Designing a miniprotein binder for a Panagrolaimus glutathione transferase

The surface this binder covers on the glutathione transferase from Panagrolaimus is mostly helical, with aromatic and aliphatic side chains bordered by charged ones and by a loop near the end of the chain. The binder has 93 residues and approaches with its first and third helices and the loops between them. All structures here are computed, and every effect on binding is a prediction rather than a measurement.

Target sequence: MENAQIDSIFDIYKDAFKEAAGIYMWVKSPYYNQVPVFYHEIVEKQYGKLEDMKPKYDEAIEFYWPLIQKRLDKSGTGFFVSKLSWADFFLADKIETAMNLDENFEKKFPKMIEYKNRIHSEPKIQEYLKNRKESFY

Starting binder: SLTKKEKRRHRIIFLIQFFAGPHEFYDGPDPESMKAYLEVFDFDVISKEDLQKILDDIQELIEEVEEDNDPEEEEAKEILKIMYQAVKDKLNQ

Backbone model:
């Protein structure tokens, strides 16, 4: 059932960070800052103001990361499942996103930071990064 | 600091996300997928004045990519031309 556990973290992530929470991550991305201001006006008219999105992002953070921390603790291996898998690289990448968008993330989830650092030290990370499309989130 | 080419890449990625939806973007679309996203995009929420600004922005990017003529940007050039045509078609309706 390890594949089902791995697939679930992806599906749960998409569900937790959909709609306003996802838009919040997008407008905070480096891509959003590189474009003419008239785009920001269109996006704000279409999706609403950033201040109204932030509570939904905060809610998603407080839902998702306690769940991941509980599952990581239950694994007992230092990996999300029995061994290093793409799930670990996915989660480490999303932890970095959370750190970038929430200055208190490290204080709230110190075990997630320790986990991220362990995974980013893995020799195989370069193969994963070579195949990954660029994404802020 | 970002180079001119890196800034161009970020602007192109933004446009893909703008039309395809930011929370749907995990892998970059191929040209056929980009056409499909544009077919379901709701252009009617954007004024004709803003559509013209978007068209001009896409045209500027196409000119930059054509000037550099980098083989690594051929797929991006195709994506830009697909977006250009979709916006232009809407403006002519």
């Amino acid at each position: 059932m390890e594949n089902a556990q791995i697939d679930s973290i992806f599906d749960i992530y998409k569900d937790a960070f959909k709609e306003a929470a996802g838009i919040y991550m997008w407008v905070k991305s480096p891509y959003y800052n590189q474009v003419p201001v008239f785009y920001h006006e269109i996006v704000e008219k279409q999706y609403g103001k950033l201040e109204d999105m932030k509570p939904k992002y905060d809610e998603a953070i407080e839902f998702y990361w306690p769940l991941i921390q509980k599952r990581l603790d239950k694994s007992g291996t230092g990996f999300f499942v029995s061994k290093l898998s793409w799930a670990d690289f996915f989660l480490a990448d999303k932890i970095e996103t959370a750190m970038n968008l929430d200055e208190n993330f490290e204080k709230k989830f110190p075990k997630m930071i320790e986990y991220k650092n362990r995974i980013h030290s893995e020799p195989k990370i370069q193969e994963y990064l070579k195949n990954r499309k660029e994404s802020f989130y | 600091s970002l180079t001119k080419k890196e800034k161009r890449r970020h602007r192109i990625i933004f446009l893909i996300q703008f039309f395809a939806g930011p929370h749907e973007f995990y892998d970059g679309p191929d040209p056929e997928s980009m056409k499909a996203y544009l077919e379901v995009f709701d252009f009617d929420v954007i004024s004709k004045e803003d559509l013209q600004k978007i068209l001009d922005d896409i045209q500027e990017l196409i000119e930059e990519v054509e000037e550099d003529n980098d083989p690594e940007e051929e797929e991006a050039k195709e994506i830009l031309k697909i977006m250009y045509q979709a916006v232009k078609d809407k403006l002519n309706q």

Each round makes several changes to the binder and compares the variant with the baseline, the best design so far. Because changes come together, explanations are inferences.

Round 1. How do asparagine in place of Arg11, isoleucine in place of Gln17 and phenylalanine in place of Asp50 look for binding? Result: Unremarkable, with predicted binding about the same, so the starting design remains the baseline. In the first helix, Ile17 gives up a hydrogen bond to target Trp26 but adds packing against target Phe136 and Tyr137, while Asn11 only grazes target Gln34 and Val35. In the third helix, Phe50 reaches target Phe38 as well as Ile42. Gains and losses may cancel.

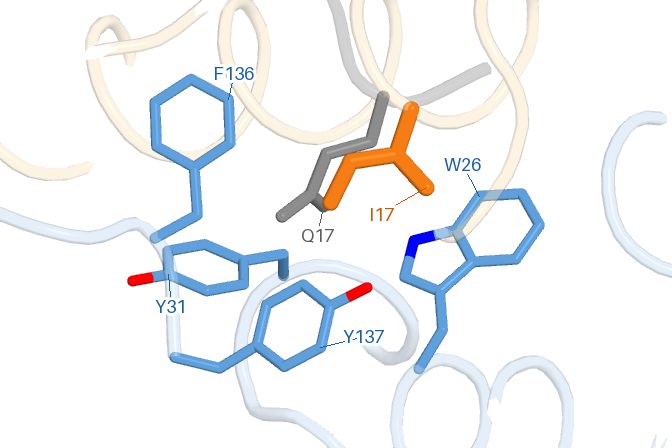
Isoleucine in place of Gln17 near target Trp26, Tyr31, Phe136 and Tyr137, with the old side chain gray, the new one orange and target residues blue. The close-ups each come from a single predicted structure, whose polar contacts are dashed; the text counts only contacts that most of the models share.

Round 2. In the model, do tyrosine in place of Arg9 and phenylalanine in place of Ile54 tighten or loosen the complex? Result: They loosen it greatly, and no reliable pose emerges. In the baseline, Arg9 forms a salt bridge with target Glu134, and Ile54 fits against target Phe38, Tyr39 and Ile42. Tyrosine cannot supply the charge, and phenylalanine may be too bulky for that spot.

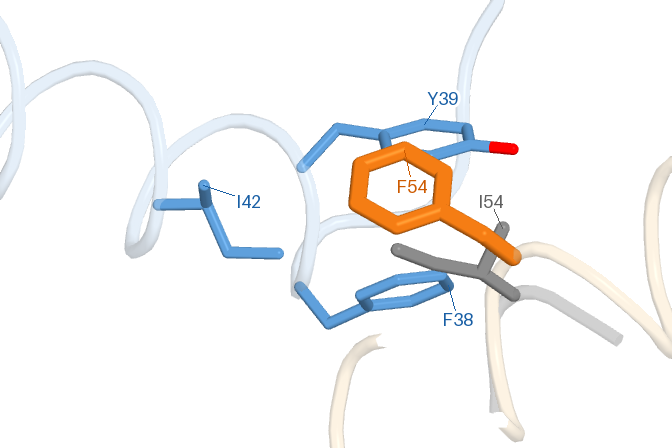
Phenylalanine in place of Ile54, with target Phe38, Tyr39 and Ile42.

Round 3. True or false: with lysine in place of Arg9 and methionine in place of Phe14, the binder is predicted to bind less well than the baseline. Result: True, by a wide margin. Phe14, in the first helix, lies among target Trp26, Tyr31, Tyr32, Val35 and Tyr39. Methionine keeps only Tyr31 and Val35, suggesting that a flexible chain cannot replace the broad ring. Lys9 hardly reaches target Glu134, and the binder shifts.

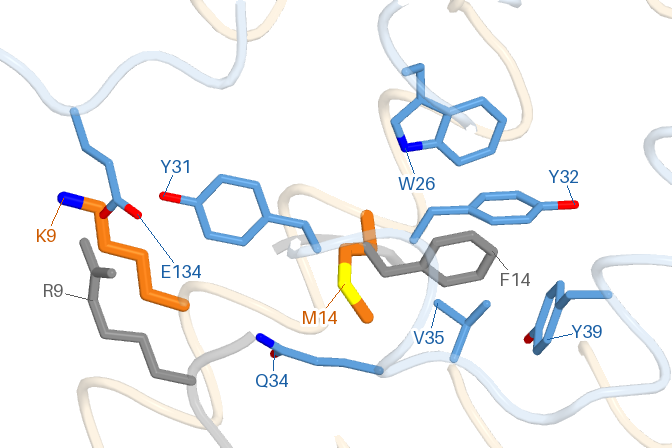
Methionine in place of Phe14 and lysine in place of Arg9, with target Trp26, Tyr31, Tyr32, Val35, Tyr39 and Glu134.

Round 4. What is the outlook with methionine in place of Leu2, histidine in place of Phe18 and arginine in place of Asp50? Result: Very poor; predicted binding falls sharply, and the model cannot place the binder with confidence. Leu2 is peripheral in the baseline, but Phe18 rests on target Trp26, Ile42 and Val43, with Asp50 also against Ile42. A polar histidine on that greasy patch is a plausible cause.

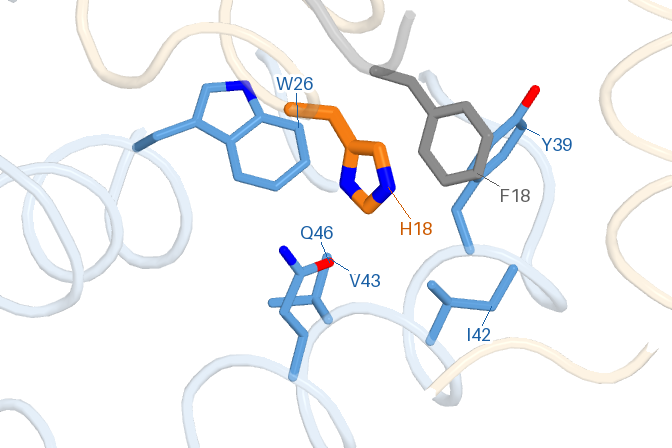
Histidine in place of Phe18, with target Trp26, Tyr39, Ile42 and Val43.

Round 5. Is the modelled complex tighter or looser with tyrosine in place of Arg9, glutamine in place of Arg11 and phenylalanine in place of Lys53? Result: It is looser. Phe53, in the third helix, adds target Pro36 to the existing contact with Phe38, but neither Tyr9 nor Gln11 holds on to the target. The binder shifts, losing the salt bridge to target Glu134 and hydrogen bonds to target Trp26 and Tyr137, which probably outweighs its new contacts.

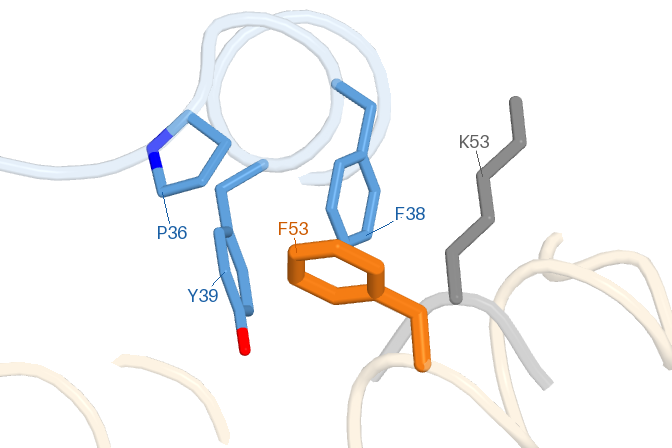
Phenylalanine in place of Lys53, with target Pro36, Phe38 and Tyr39.

Round 6. True or false: with arginine in place of His10 and glutamine in place of Asp50, predicted binding falls below the baseline. Result: False; it improves, and this variant becomes the baseline. His10 lay against target Tyr31 and Gln34. Arg10 packs against target Pro30 and Tyr31 and takes over the Glu134 salt bridge from binder Arg9, so one long side chain supplies both packing and charge pairing. Gln50 touches target Phe38 as well as Ile42.

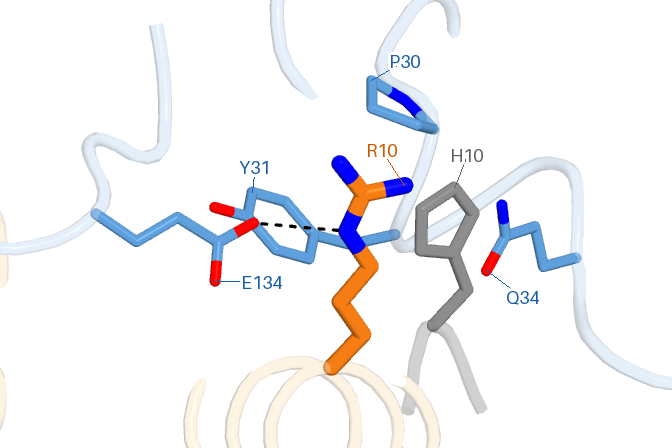
Arginine in place of His10, with target Pro30, Tyr31, Gln34 and Glu134.

Round 7. How do histidine in place of Phe14 and valine in place of Gln17 look for binding? Result: Very poor; predicted binding deteriorates steeply. His14 retains target Val35 and Tyr39 but loses Trp26, Tyr31 and Tyr32, so a smaller, polar ring seems ill suited to this aromatic cluster. Val17 gains target Phe136 but cannot hydrogen-bond to Trp26.

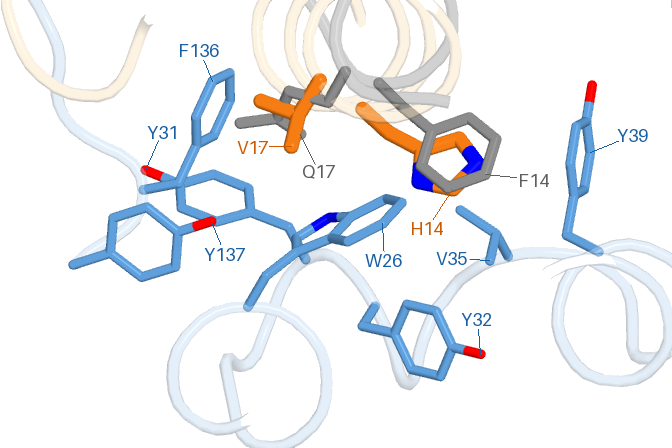
Histidine in place of Phe14 and valine in place of Gln17, with target Trp26, Tyr31, Tyr32, Val35, Tyr39 and Phe136.

Round 8. Do alanine in place of Gly21, aspartate in place of His23 and serine in place of Gly28 tighten or loosen the computed complex? Result: They tighten it, and all three join the baseline. They sit in the loop after the first helix. His23 only brushed the target, whereas Asp23 lies against target Lys18, Glu19, Gly22 and Ile23 and hydrogen-bonds to the Glu19 backbone. Binder Phe25 also gains target Met25. Ala21 and Ser28 make no lasting contact, though replacing glycines may steady the loop.

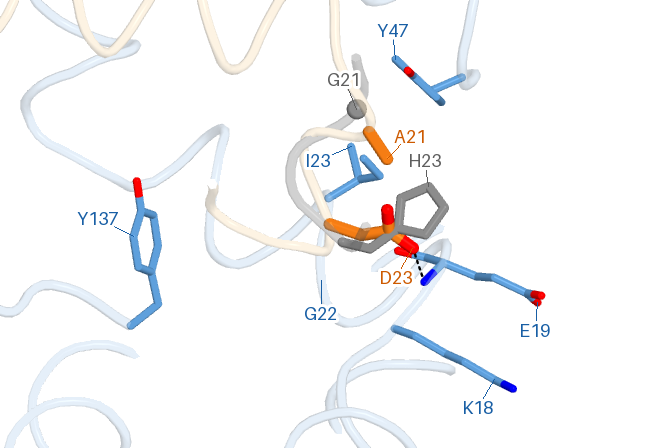
Aspartate in place of His23 and alanine in place of Gly21, with target Lys18, Glu19, Gly22, Ile23 and Tyr47.

Round 9. True or false: with leucine in place of Ile13 and lysine in place of Phe25, the binder is expected to bind less well than the baseline. Result: True; predicted binding weakens. Phe25 spreads from its loop across target Gly22, Met25, Trp26 and Tyr137, while lysine keeps only Tyr137, probably leaving nonpolar surface uncovered. Leu13, in the first helix, trades target Tyr31 for Phe136.

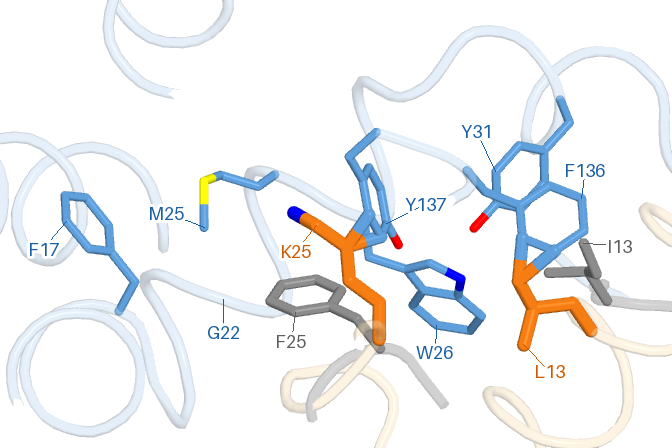
Lysine in place of Phe25 and leucine in place of Ile13, with target Gly22, Met25, Trp26, Tyr31, Phe136 and Tyr137.

Round 10. What is the outlook with aspartate in place of Lys7 and glycine in place of Pro22? Result: Poor; predicted binding declines. Lys7 had little contact to lose, but the Pro22 ring sits against target Ile23, Trp26 and Tyr47, which glycine merely skims. The binder shifts, and its Asp23 lets go of target Lys18 and Glu19. Proline probably provides both packing and a stiff loop.

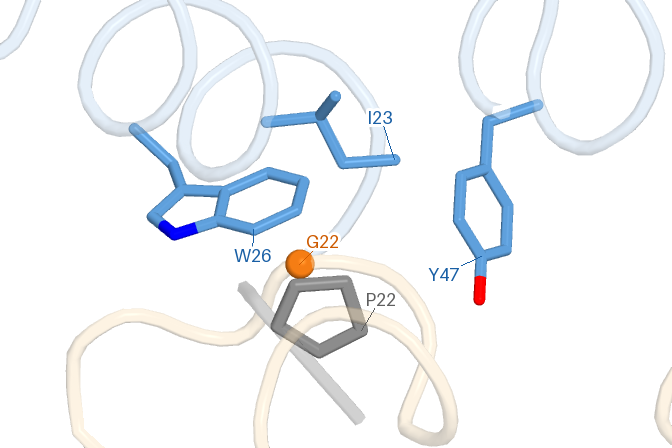
Glycine in place of Pro22, with target Ile23, Trp26 and Tyr47.

Round 11. In the model, do methionine in place of Arg11 and alanine in place of Phe14 tighten or loosen the complex? Result: They loosen it. Ala14 reaches only target Tyr31, leaving the rest of the aromatic cluster without its partner. Met11 picks up target Val35, where Arg11 has no stable contact in this baseline, but that apparently cannot compensate.

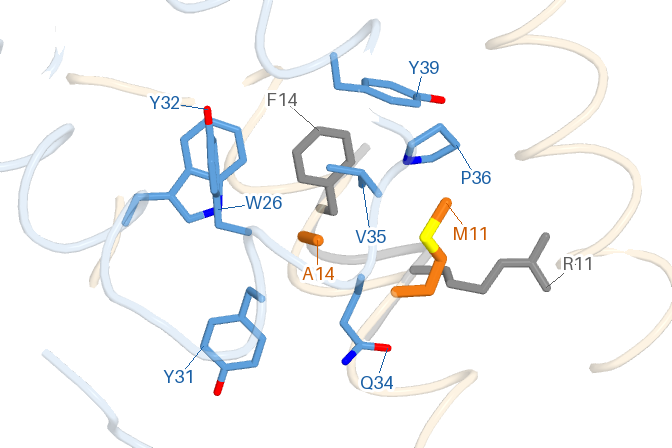
Alanine in place of Phe14 and methionine in place of Arg11, with target Trp26, Tyr31, Tyr32, Val35 and Tyr39.

Round 12. True or false: with valine in place of Phe14 and isoleucine in place of Phe25, predicted binding falls below the baseline. Result: True, and far below. Val14 touches only target Tyr31 and Val35, and Ile25 scarcely meets target Tyr137. Both lose target Trp26. Hydrophobicity alone seems insufficient without the reach and flat face of a ring.

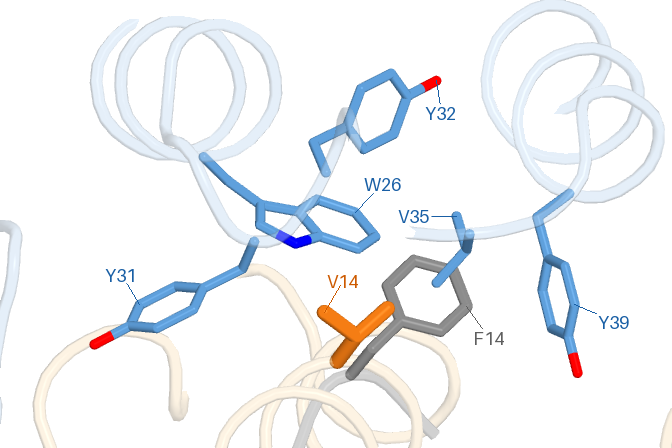
Valine in place of Phe14, with target Trp26, Tyr31, Tyr32, Val35 and Tyr39.

Round 13. How do histidine in place of Phe14, serine in place of Asp23 and alanine in place of Phe25 look for binding? Result: Very poor, with a large predicted loss. His14 keeps target Trp26 this time but again misses Tyr31 and Tyr32. Ser23 disengages, and Ala25 offers only a backbone hydrogen bond to target Tyr137. The binder shifts, plausibly because its helix and loop lose grip together.

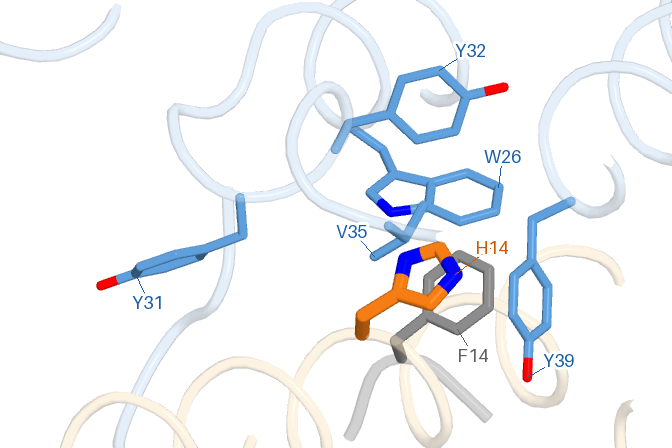
Histidine in place of Phe14, with target Trp26, Tyr31, Tyr32, Val35 and Tyr39.

Round 14. Is the modelled complex tighter or looser with isoleucine in place of Phe18, glutamate in place of Asp23 and histidine in place of Lys53? Result: Much looser, with no dependable pose. In the baseline, Phe18 spans target Trp26, Tyr39, Ile42 and Val43, Asp23 bonds to the target backbone, and Lys53 leans on target Phe38. As in round 4, losing Phe18 is a suspect, although the longer Glu23 could also fit badly.

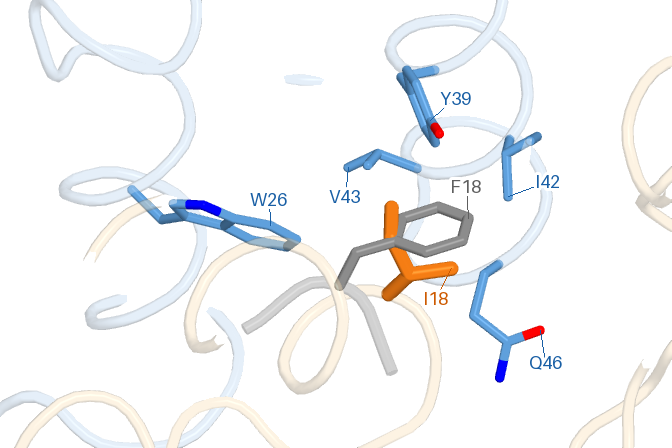
Isoleucine in place of Phe18, with target Trp26, Tyr39, Ile42 and Val43.

Round 15. True or false: with glutamate in place of Arg10, threonine in place of Gln17 and arginine in place of Gln50, predicted binding is weaker than the baseline's. Result: True. Glu10 hydrogen-bonds to target Gln34 but cannot pair with the like-charged Glu134. The shorter Thr17 loses hydrogen bonds to target Trp26 and Tyr137. Arg50 trades target Ile42 for a salt bridge with Glu41, which seems too little in return.

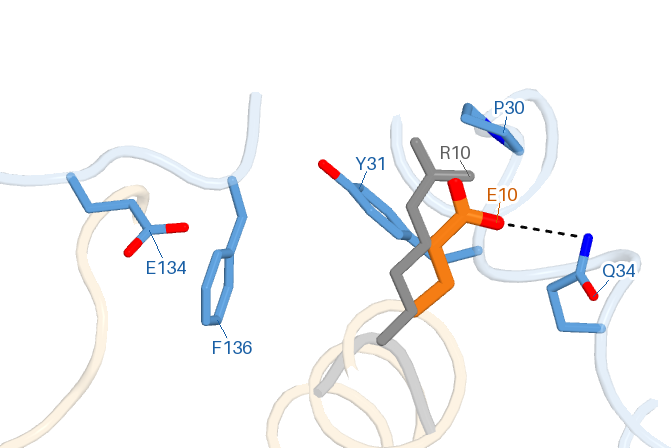
Glutamate in place of Arg10, with target Tyr31, Gln34, Glu134 and Phe136.

Round 16. What is the outlook with phenylalanine in place of Arg10, tyrosine in place of Leu15 and tyrosine in place of Gln17? Result: Very poor; predicted binding drops heavily. All three rings find contacts from the first helix: Phe10 with target Pro30, Tyr31 and Gln34, Tyr15 with target Tyr39 (adding a hydrogen bond), and Tyr17 with target Trp26 and Phe136. The salt bridge to target Glu134 and the Gln17 hydrogen bonds vanish, though the contacts do not fully explain so large a drop.

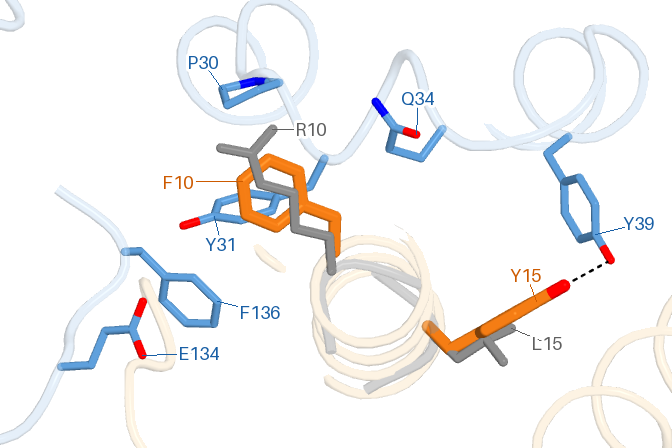
Phenylalanine in place of Arg10 and tyrosine in place of Leu15, with target Pro30, Tyr31, Gln34, Tyr39 and Glu134.

Round 17. Do aspartate in place of Gln50 and asparagine in place of Asp57 tighten or loosen the computed complex? Result: Neither; it is about the same, and the baseline stays. Asp50 keeps target Phe38 but loses Ile42, and Asn57, further along the third helix, preserves the hydrogen bond to target Tyr39. That bond seems not to need a charge. Tolerating aspartate at position 50 also hints that Arg10 drove the gain in round 6.

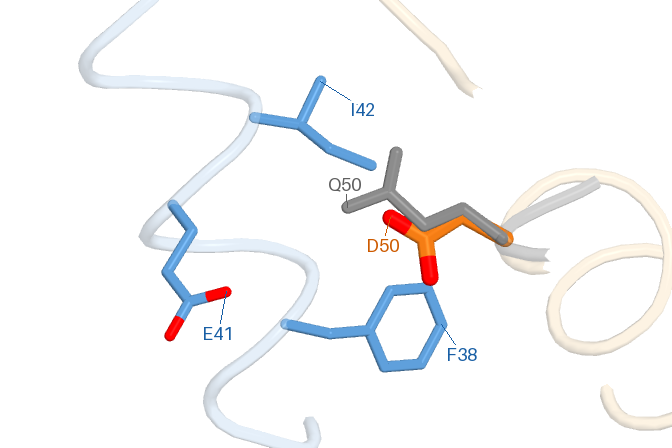
Aspartate in place of Gln50, with target Phe38, Glu41 and Ile42.

Round 18. True or false: with alanine in place of Arg11, isoleucine in place of Phe41 and phenylalanine in place of Ile54, the binder is expected to bind less well than the baseline. Result: True; predicted binding is far weaker, and no trustworthy pose is found. In the baseline, Arg11 has no firm contact, loop residue Phe41 touches target Gln46, and Ile54 meets target Phe38 and Tyr39. Phe54 also featured in round 2, which strengthens the suspicion of crowding.

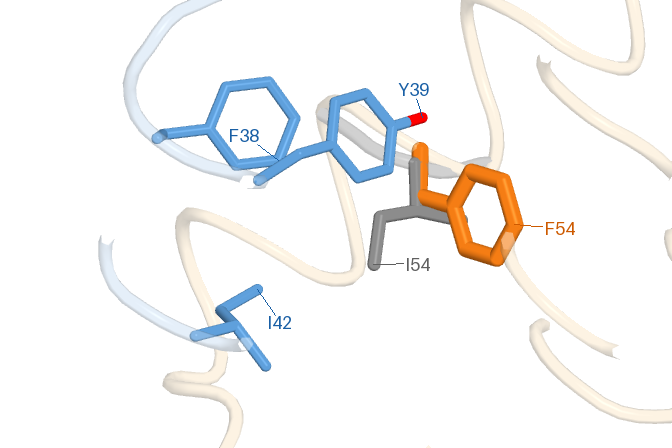
Phenylalanine in place of Ile54, laid onto the baseline's pose, with target Phe38, Tyr39 and Ile42.

Round 19. How do glutamate in place of Arg10, aspartate in place of Pro22 and glycine in place of Asp57 look for binding? Result: Very poor; predicted binding deteriorates greatly. Glu10 keeps only target Tyr31, Asp22 keeps only target Ile23, and Gly57 has no side chain to bond with target Tyr39. The binder shifts and its Asp23 again releases target Lys18 and Glu19, so losses at separate sites probably add up.

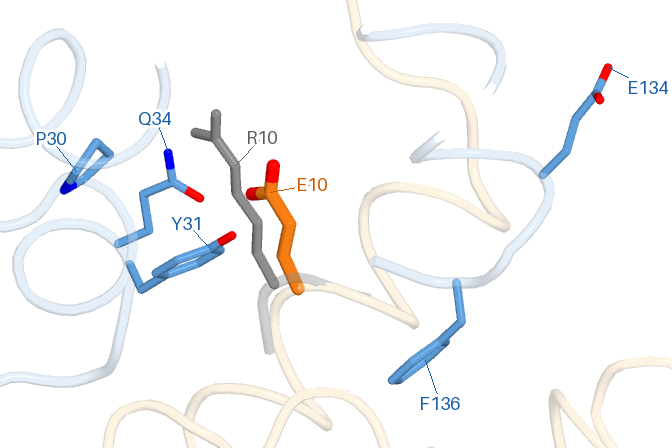
Glutamate in place of Arg10, with target Tyr31, Gln34, Glu134 and Phe136.

The best design is the one from round 8, carrying Arg10, Ala21, Asp23, Ser28 and Gln50. It is predicted to bind better than the start, with a confidently modelled interface.

Final binder: SLTKKEKRRRRIIFLIQFFAAPDEFYDSPDPESMKAYLEVFDFDVISKEQLQKILDDIQELIEEVEEDNDPEEEEAKEILKIMYQAVKDKLNQ

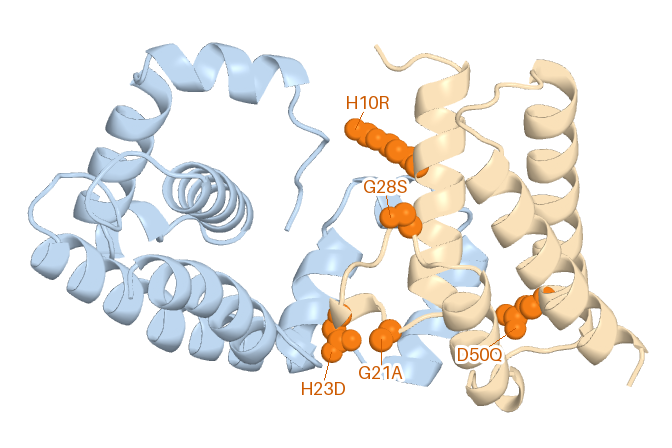
The whole final complex, with the target pale blue, the binder pale orange and side chains that differ from the start as orange spheres.

What does this target want from a binder? The predictions favor phenylalanine at binder positions 14, 18 and 25, surrounding target Trp26. Phe14 fills the cluster of target Tyr31, Tyr32, Val35 and Tyr39, Phe18 covers target Ile42 and Val43, and Phe25 reaches target Met25 and Tyr137. In the binder's loop, they favor a rigid Pro22 against target Ile23 and Tyr47, and a short Asp23 bonding to the backbone of target Glu19.

Around this core, the models prefer arginine at binder position 10 to pair with target Glu134, isoleucine at 54 against target Phe38 and Tyr39, and a hydrogen-bonding side chain at 57 for target Tyr39. Binder Gln17 bonds usefully to target Trp26 and Tyr137, although a variant with isoleucine there held level, and position 50 appears tolerant. The predictions argue against non-aromatic or polar replacements for the three phenylalanines, removing Pro22, putting a ring at 54 and leaving target Glu134 without a positive partner, bearing in mind that none of these changes is tested alone.